Shaping a minibinder against ArsC2

A proline at the start of a helix is the landmark of this site on ArsC2, a bacterial arsenate-mycothiol transferase. Its ring offers a small nonpolar surface, which continues along the helix toward a polar loop. All structures and outcomes here are computed, not measured.

Target sequence: MLKVLFLCTGNSCRSQMAEGWARHLKSDQIEAYSAGIETHGLNPSAVAVMAEAGVDISGQRSQHVDELKDVGLDVVVTVCDNAAESCPVFPGSARVVHHPFDDPPKLAREAAGEGASEEEQLAPYRRVRDEIRDYVAALPAALSVASEAE

Starting binder: DEYEERAEELMEDIAELMREEFGIDMSNMLHSRDYYGPRVMMGFDEEDLRVYLIARDENNRVGLKFFDLDDSREDVARRLRRFMRDWLRRR

Structure prediction before any mutation:
């Protein structure tokens, strides 16, 4: 089983969604983790939109990346916008892959400033949820090699 | 801190209304797969400083409602009643 960490700054939204999708779609191939460097708790809009898609992440927790030092991770996927320029240093020998996604809380706040309703503010969460699903569905092949893998 | 105390007070008010008006006991406030009624969880979103309520059913239908810490108790009650009545009518 490939041990994959999804890493972002807050571990509240994007990395939590990625962990949820990996557990849902790839539990036979991937042992999924998520973490951050400034943990802020699980984002309620992320919980809601993942539940709409049939994935219950309400039991997942925000955790600091240091809590995973002893796990023996194979791959770290950074999912924040500027991860390549400010990527946290993961203590260990895991390969680091950068695959950024838009920031749903930021997009939702921008929409609110333009008059979007609470329901309309969920749209960026749904879009990024589905983009993360598509990325995770292509794992583990998408991490290391051309898409020729079986 | 001060926001957490205000959030706890608001959550207690909401939990009381849920019990009294909808028969939903939120005294545990823990999300549980053993919860046999409408699944309802409540918490505090520290990032946006809002209390949230998430309702779920067995078919993955979800409702989400936020309550601002500065809202009057009357406005909170009015918004909660509308949300719950709308959610309970939809199957």
């Amino acid at each position: 089983m490939l041990k994959v960490l999804f890493l972002c700054t807050g571990n509240s939204c994007r990395s939590q969604m990625a962990e949820g999708w990996a557990r849902h779609l790839k539990s036979d191939q991937i042992e999924a983790y998520s973490a951050g460097i400034e943990t802020h708790g699980l984002n309620p809009s992320a919980v809601a939109v993942m539940a709409e898609a049939g994935v219950d992440i309400s039991g997942q927790r925000s955790q600091h990346v240091d809590e995973l030092k002893d796990v023996g991770l194979d791959v770290v996927v950074t999912v924040c916008d500027n991860a390549a320029e400010s990527c946290p240093v993961f203590p260990g020998s895991a390969r680091v892959v950068h695959h950024p996604f838009d920031d749903p809380p930021k997009l939702a706040r921008e929409a609110a400033g333009e008059g979007a309703s609470e329901e309309e503010q969920l749209a960026p969460y749904r879009r990024v949820r589905d983009e993360i699903r598509d990325y995770v569905a292509a794992l583990p092949a998408a991490l290391s090699v051309a898409s020729e893998a079986e | 801190d001060e926001y957490e105390e205000r959030a706890e007070e608001l959550m207690e008010d909401i939990a009381e209304l849920m019990r009294e008006e909808f028969g939903i006991d939120m005294s545990n406030m823990l999300h549980s797969r053993d919860y046999y009624g409408p699944r309802v969880m409540m918490g505090f979103d520290e990032e946006d400083l809002r209390v949230y309520l998430i309702a779920r059913d067995e078919n993955n239908r979800v409702g989400l409602k936020f309550f601002d810490l500065d809202d009057s108790r009357e406005d909170v009650a009015r918004r909660l009643r509308r949300f719950m009545r709308d959610w309970l009518r939809r199957r």

The binder presents a three-stranded sheet. Its Asp45, Tyr52, Ile54 and Phe66 gather around the target's Pro44, its Val62 and Leu64 lie along the helix, and its Arg56 reaches the loop. Each mutant is compared with the reference, the best design up to that point.

1. N60G, in the binder's third strand, is expected to hurt. Asn60 grazes the target's Ala51, Glu52 and Gly54, and glycine no longer reaches Gly54. That is little contact to lose, so a more flexible backbone may contribute. The starting design remains the reference.

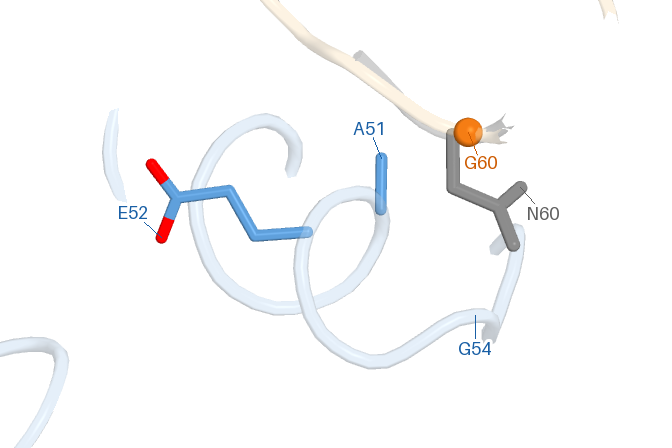
N60G beside target Ala51, Glu52 and Gly54, with the old side chain in gray, the new residue in orange and the target in blue. The close-ups each come from a single predicted structure, whose polar contacts are dashed; the text counts only contacts that most of the models share.

2. Together, R56N and V62K are expected to hurt badly. On the binder's second strand, Arg56 forms a salt bridge with target Asp56 and a hydrogen bond to Ser58, while on the third, Val62 rests against target Ala48, Ala51 and Glu52. The mutant cannot be placed reliably on the target. Shorter reach toward the loop or a charge against the alanines could be responsible.

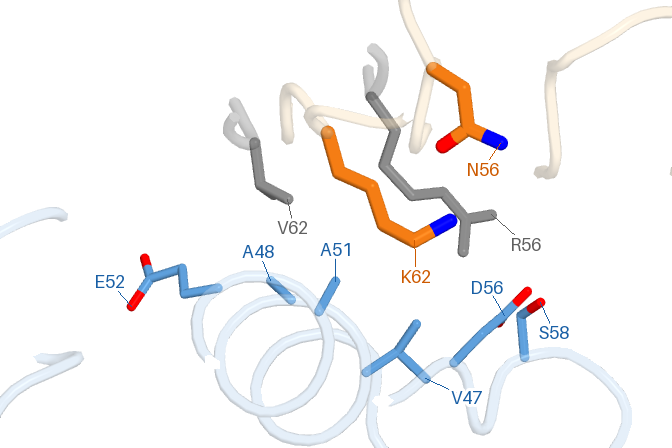
R56N and V62K with target Val47, Ala48, Ala51, Glu52, Asp56 and Ser58.

3. L53F with D57S, both in the second strand, is also expected to hurt greatly. Neither original residue has a consistent contact with the target, yet the mutant has no dependable binding position. The contacts do not explain this, though a disturbance of the binder's own fold might.

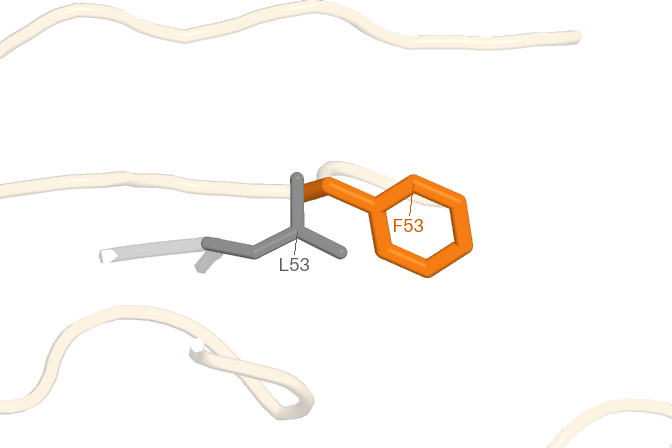
L53F laid onto the earlier design's pose, with no target residue near enough to draw.

4. Y52F, in the second strand, is expected to help. Both rings lie against target Pro44, and aromatic faces generally pair well with proline. Only the hydroxyl is removed, which suggests that a wholly nonpolar ring suits this spot better. This mutant becomes the reference.

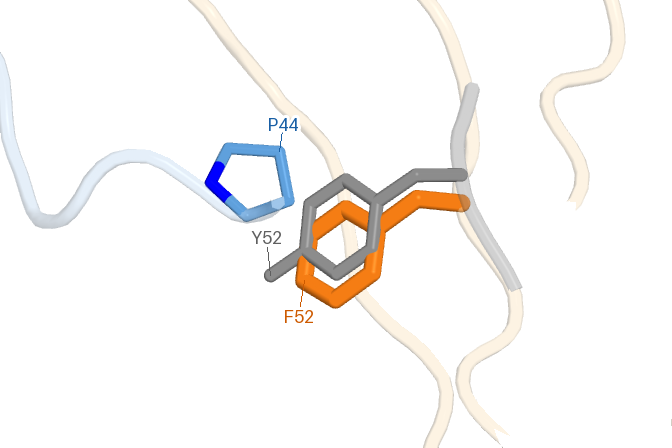
Y52F next to target Pro44.

5. Combining M41S and F52L is expected to hurt severely. In the reference, Met41 on the first strand leans on target Ser58, and Phe52 covers target Pro44. With both side chains made smaller, no convincing complex emerges. Lost packing is a plausible cause, but this pair cannot show which change matters more.

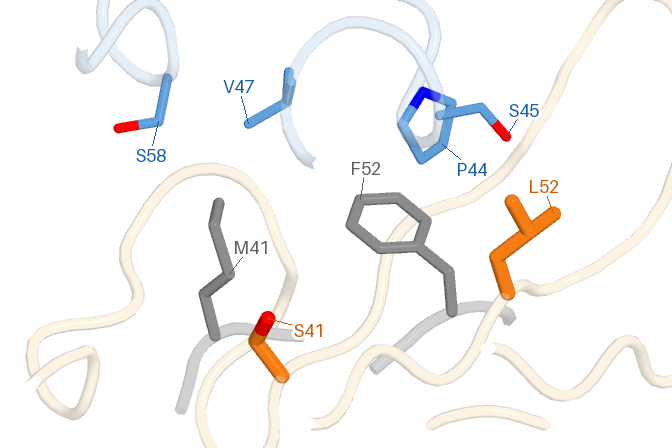
M41S and F52L with target Pro44, Ser45, Val47 and Ser58.

6. M41N plus E47L is expected to hurt a great deal. In a binder loop, Leu47 settles against target His40, where glutamate only brushes His40 and Ser12. Meanwhile, Asn41 gives up methionine's contact with target Ser58. That loss may outweigh the new packing, although the leucine could carry a cost of its own.

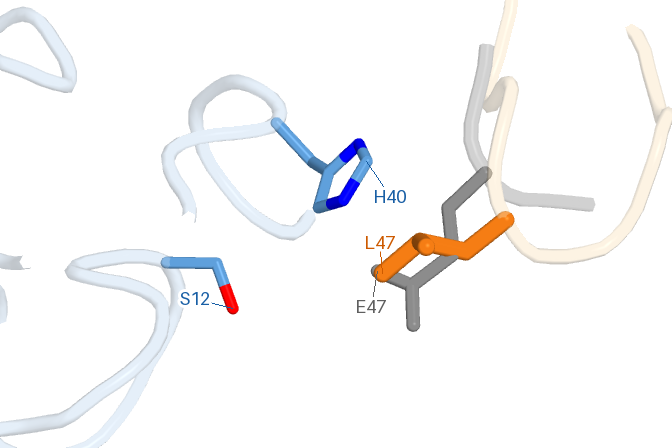
E47L near target Ser12 and His40.

7. The pair H31P and R56W is expected to help. In the current reference, binder Arg56 only skims the target's Ala51, Asp56 and Ser58, whereas tryptophan sets its broad ring against Ser58. Pro31, in a binder loop, just reaches that serine, where histidine has no lasting contact. Binder Arg39 also gains a salt bridge to target Asp56. Better coverage of the target loop may explain the gain, though neither change can be credited alone. Both join Y52F in the reference.

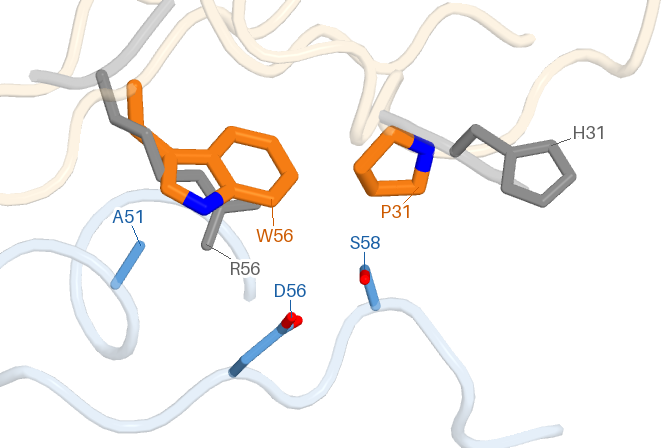
H31P and R56W with target Ala51, Asp56 and Ser58.

8. On its own, F52L is expected to hurt badly. Leucine still meets target Pro44 and adds Ser45, but the binder's Asp45 and Phe66 come off the proline, and its Arg39 loses the salt bridge. New contacts do not compensate: binder Asp48 pairs with target Arg109, and binder Ile54 meets target Ala48. The flat aromatic ring seems to seat the sheet in a way that a branched side chain cannot.

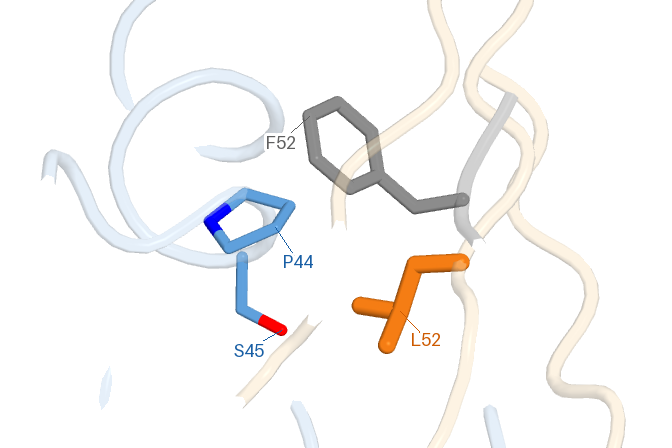
F52L beside target Pro44 and Ser45.

9. R19Y and M29Y together are expected to make little difference. These binder positions, in the first helix and a loop, hold no consistent contact with the target before or after, so the new rings presumably add nothing to the interface. Neither is kept.

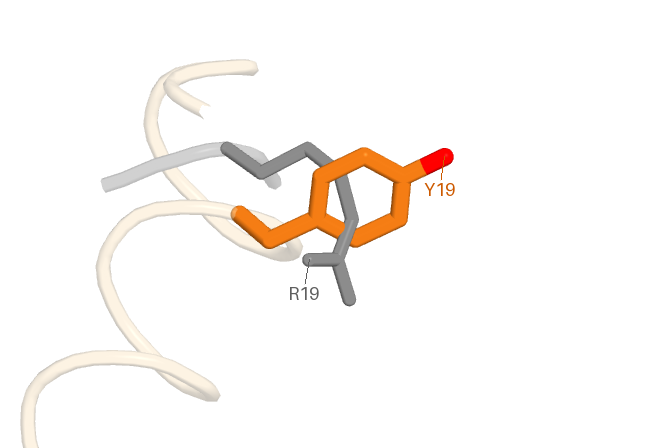
R19Y, with no target residue close enough to show.

10. Tried on the present reference, N60G is again expected to hurt. The light touch on target Gly54 disappears as before, and binder Leu64 also loses its packing against target Ala48. An effect farther along the same strand fits the idea that glycine loosens it.

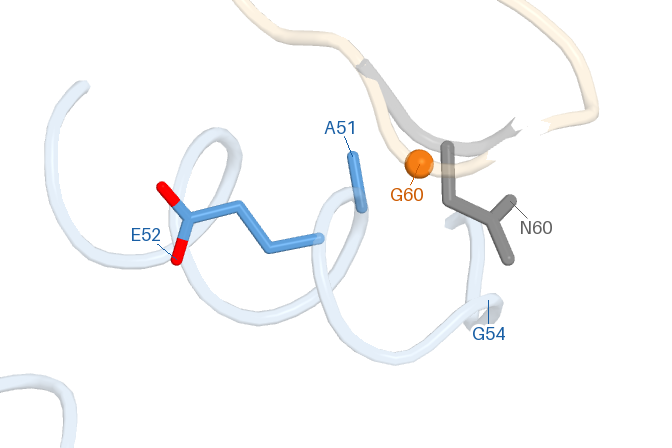
N60G with target Ala51, Glu52 and Gly54.

11. M41Q with the reversal F52Y is expected to hurt greatly. Tyr52 stays on target Pro44, but Gln41 makes only glancing contact with target Val47 and Ser58 in place of methionine's packing on the serine. Mutant 4 suggests that the hydroxyl bears part of the cost, and a polar amide at position 41 may add to it.

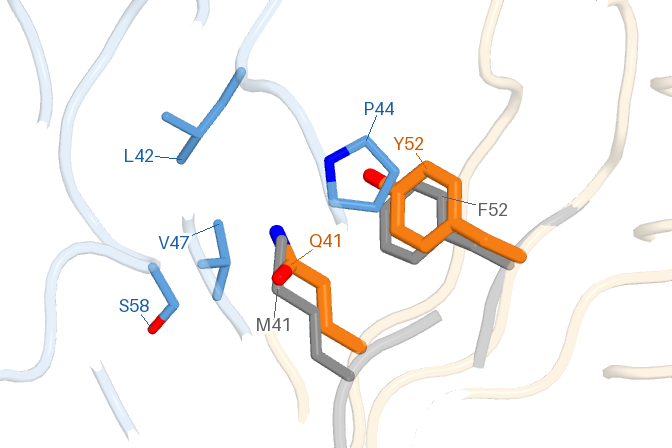
M41Q and F52Y among target Leu42, Pro44, Val47 and Ser58.

12. Making E46K and I54V together is expected to hurt severely. In the binder loop, Lys46 loses glutamate's faint contact with target His40. On the second strand, Val54 keeps target Pro44 but trades Val47 for Ala48, while binder Asp45 leaves the proline and Leu64 leaves that alanine. The shorter side chain may shift the sheet, though the charge reversal could also matter.

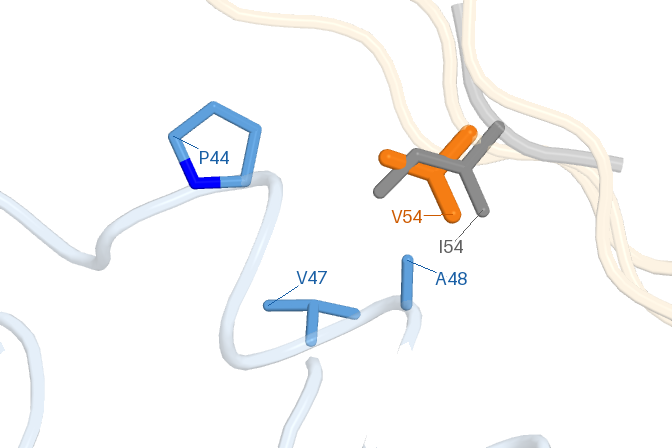
I54V with target Pro44, Val47 and Ala48.

13. R39N alongside N60Q is expected to hurt a great deal. In the reference, Arg39 on the first strand pairs with target Asp56, and Asn60 lightly meets the end of the target helix. No reliable arrangement is found for the mutant. Neutral asparagine cannot form that salt bridge, a likely cost, but the longer glutamine is not tested separately.

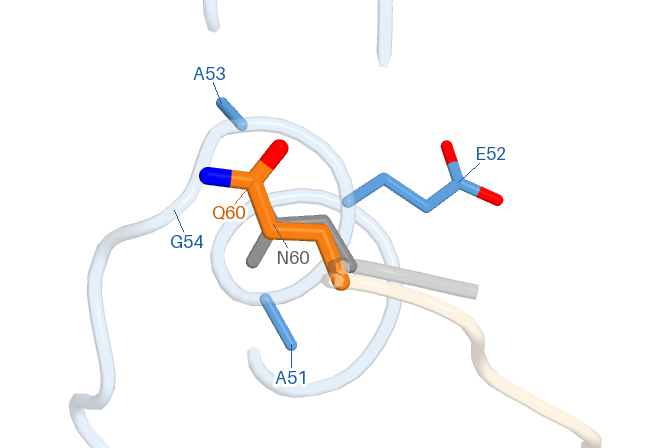
N60Q near target Ala51, Glu52, Ala53 and Gly54.

14. Adjacent changes in the third strand, K65N and F66H, are expected to hurt badly. Lys65 only just reaches target Glu118, whereas Phe66 sits against target Pro44. The mutant's placement is uncertain. Putting a smaller, more polar ring beside the proline seems the likelier cause, although the two effects cannot be separated.

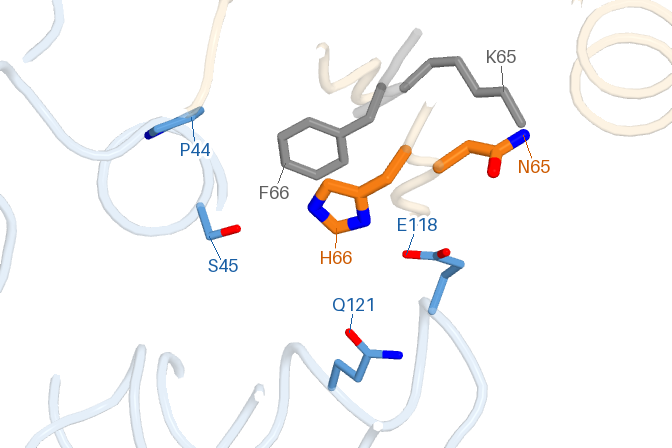
K65N and F66H with target Pro44, Ser45, Glu118 and Gln121.

15. F52D combined with V62Y is expected to hurt greatly. Aspartate puts a charge in place of the ring covering target Pro44, and tyrosine adds bulk where valine fits against target Ala48, Ala51 and Glu52. Either mismatch could explain why the model settles on no trustworthy complex.

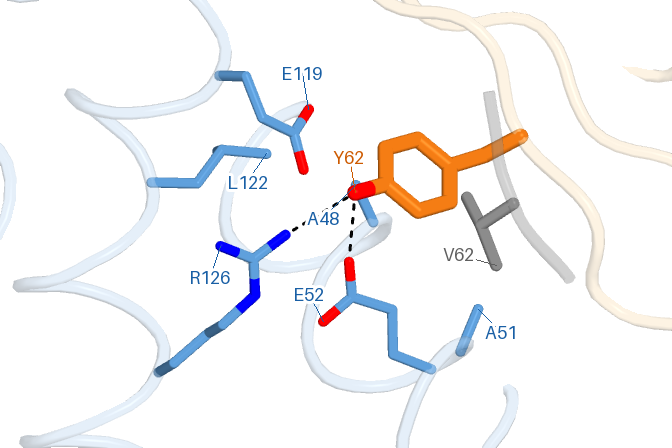
V62Y with target Ala48, Ala51, Glu52, Glu119, Leu122 and Arg126.

16. By itself, V62K is expected to hurt severely. Lysine might seem a good partner for target Glu52, but valine also lies against the target's Ala48 and Ala51, and the mutant has no well-defined position. This patch appears to need a compact nonpolar group. The change could therefore account for mutant 2, leaving the effect of R56N unknown.

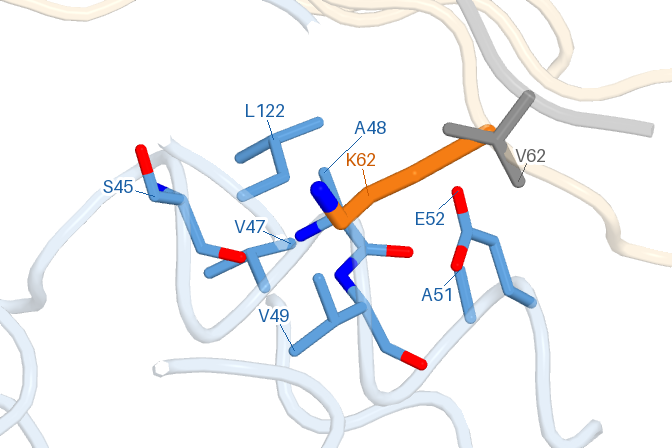
V62K laid onto the earlier design's pose, with target Ser45, Val47, Ala48, Val49, Ala51, Glu52 and Leu122.

The best design is mutant 7, which carries H31P, Y52F and R56W. It is predicted to be far better than the start, with moderate confidence in the modelled interface.

Final binder: DEYEERAEELMEDIAELMREEFGIDMSNMLPSRDYYGPRVMMGFDEEDLRVFLIAWDENNRVGLKFFDLDDSREDVARRLRRFMRDWLRRR

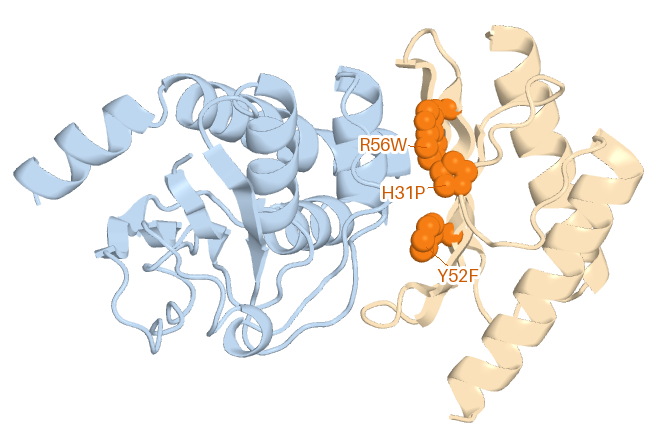
The final complex, with the target pale blue, the binder pale orange and the side chains that differ from the start as orange spheres.

The predictions favor a largely nonpolar sheet face over the target's Pro44 and its helix. The clearest preferences are at binder position 52, where phenylalanine outperforms tyrosine and leucine, and at 62, where valine far outperforms lysine. The binder's Ile54, Phe66 and Asp45 complete the surround of the proline, Leu64 covers target Ser45 and Ala48, and Glu47 rests on target His40.

At the target loop, the favored arrangement has binder Arg39 supplying a positive charge to target Asp56, with the large side chains of Met41 and Trp56 against target Ser58 and binder Pro31 nearby. Support for these choices, as for Ile54 and Phe66, comes from paired changes and is less certain. The predictions argue against glycine at binder position 60, lysine at 62 and loss of the ring at 52, and, more tentatively, against smaller or more polar side chains at 41, 54 and 66.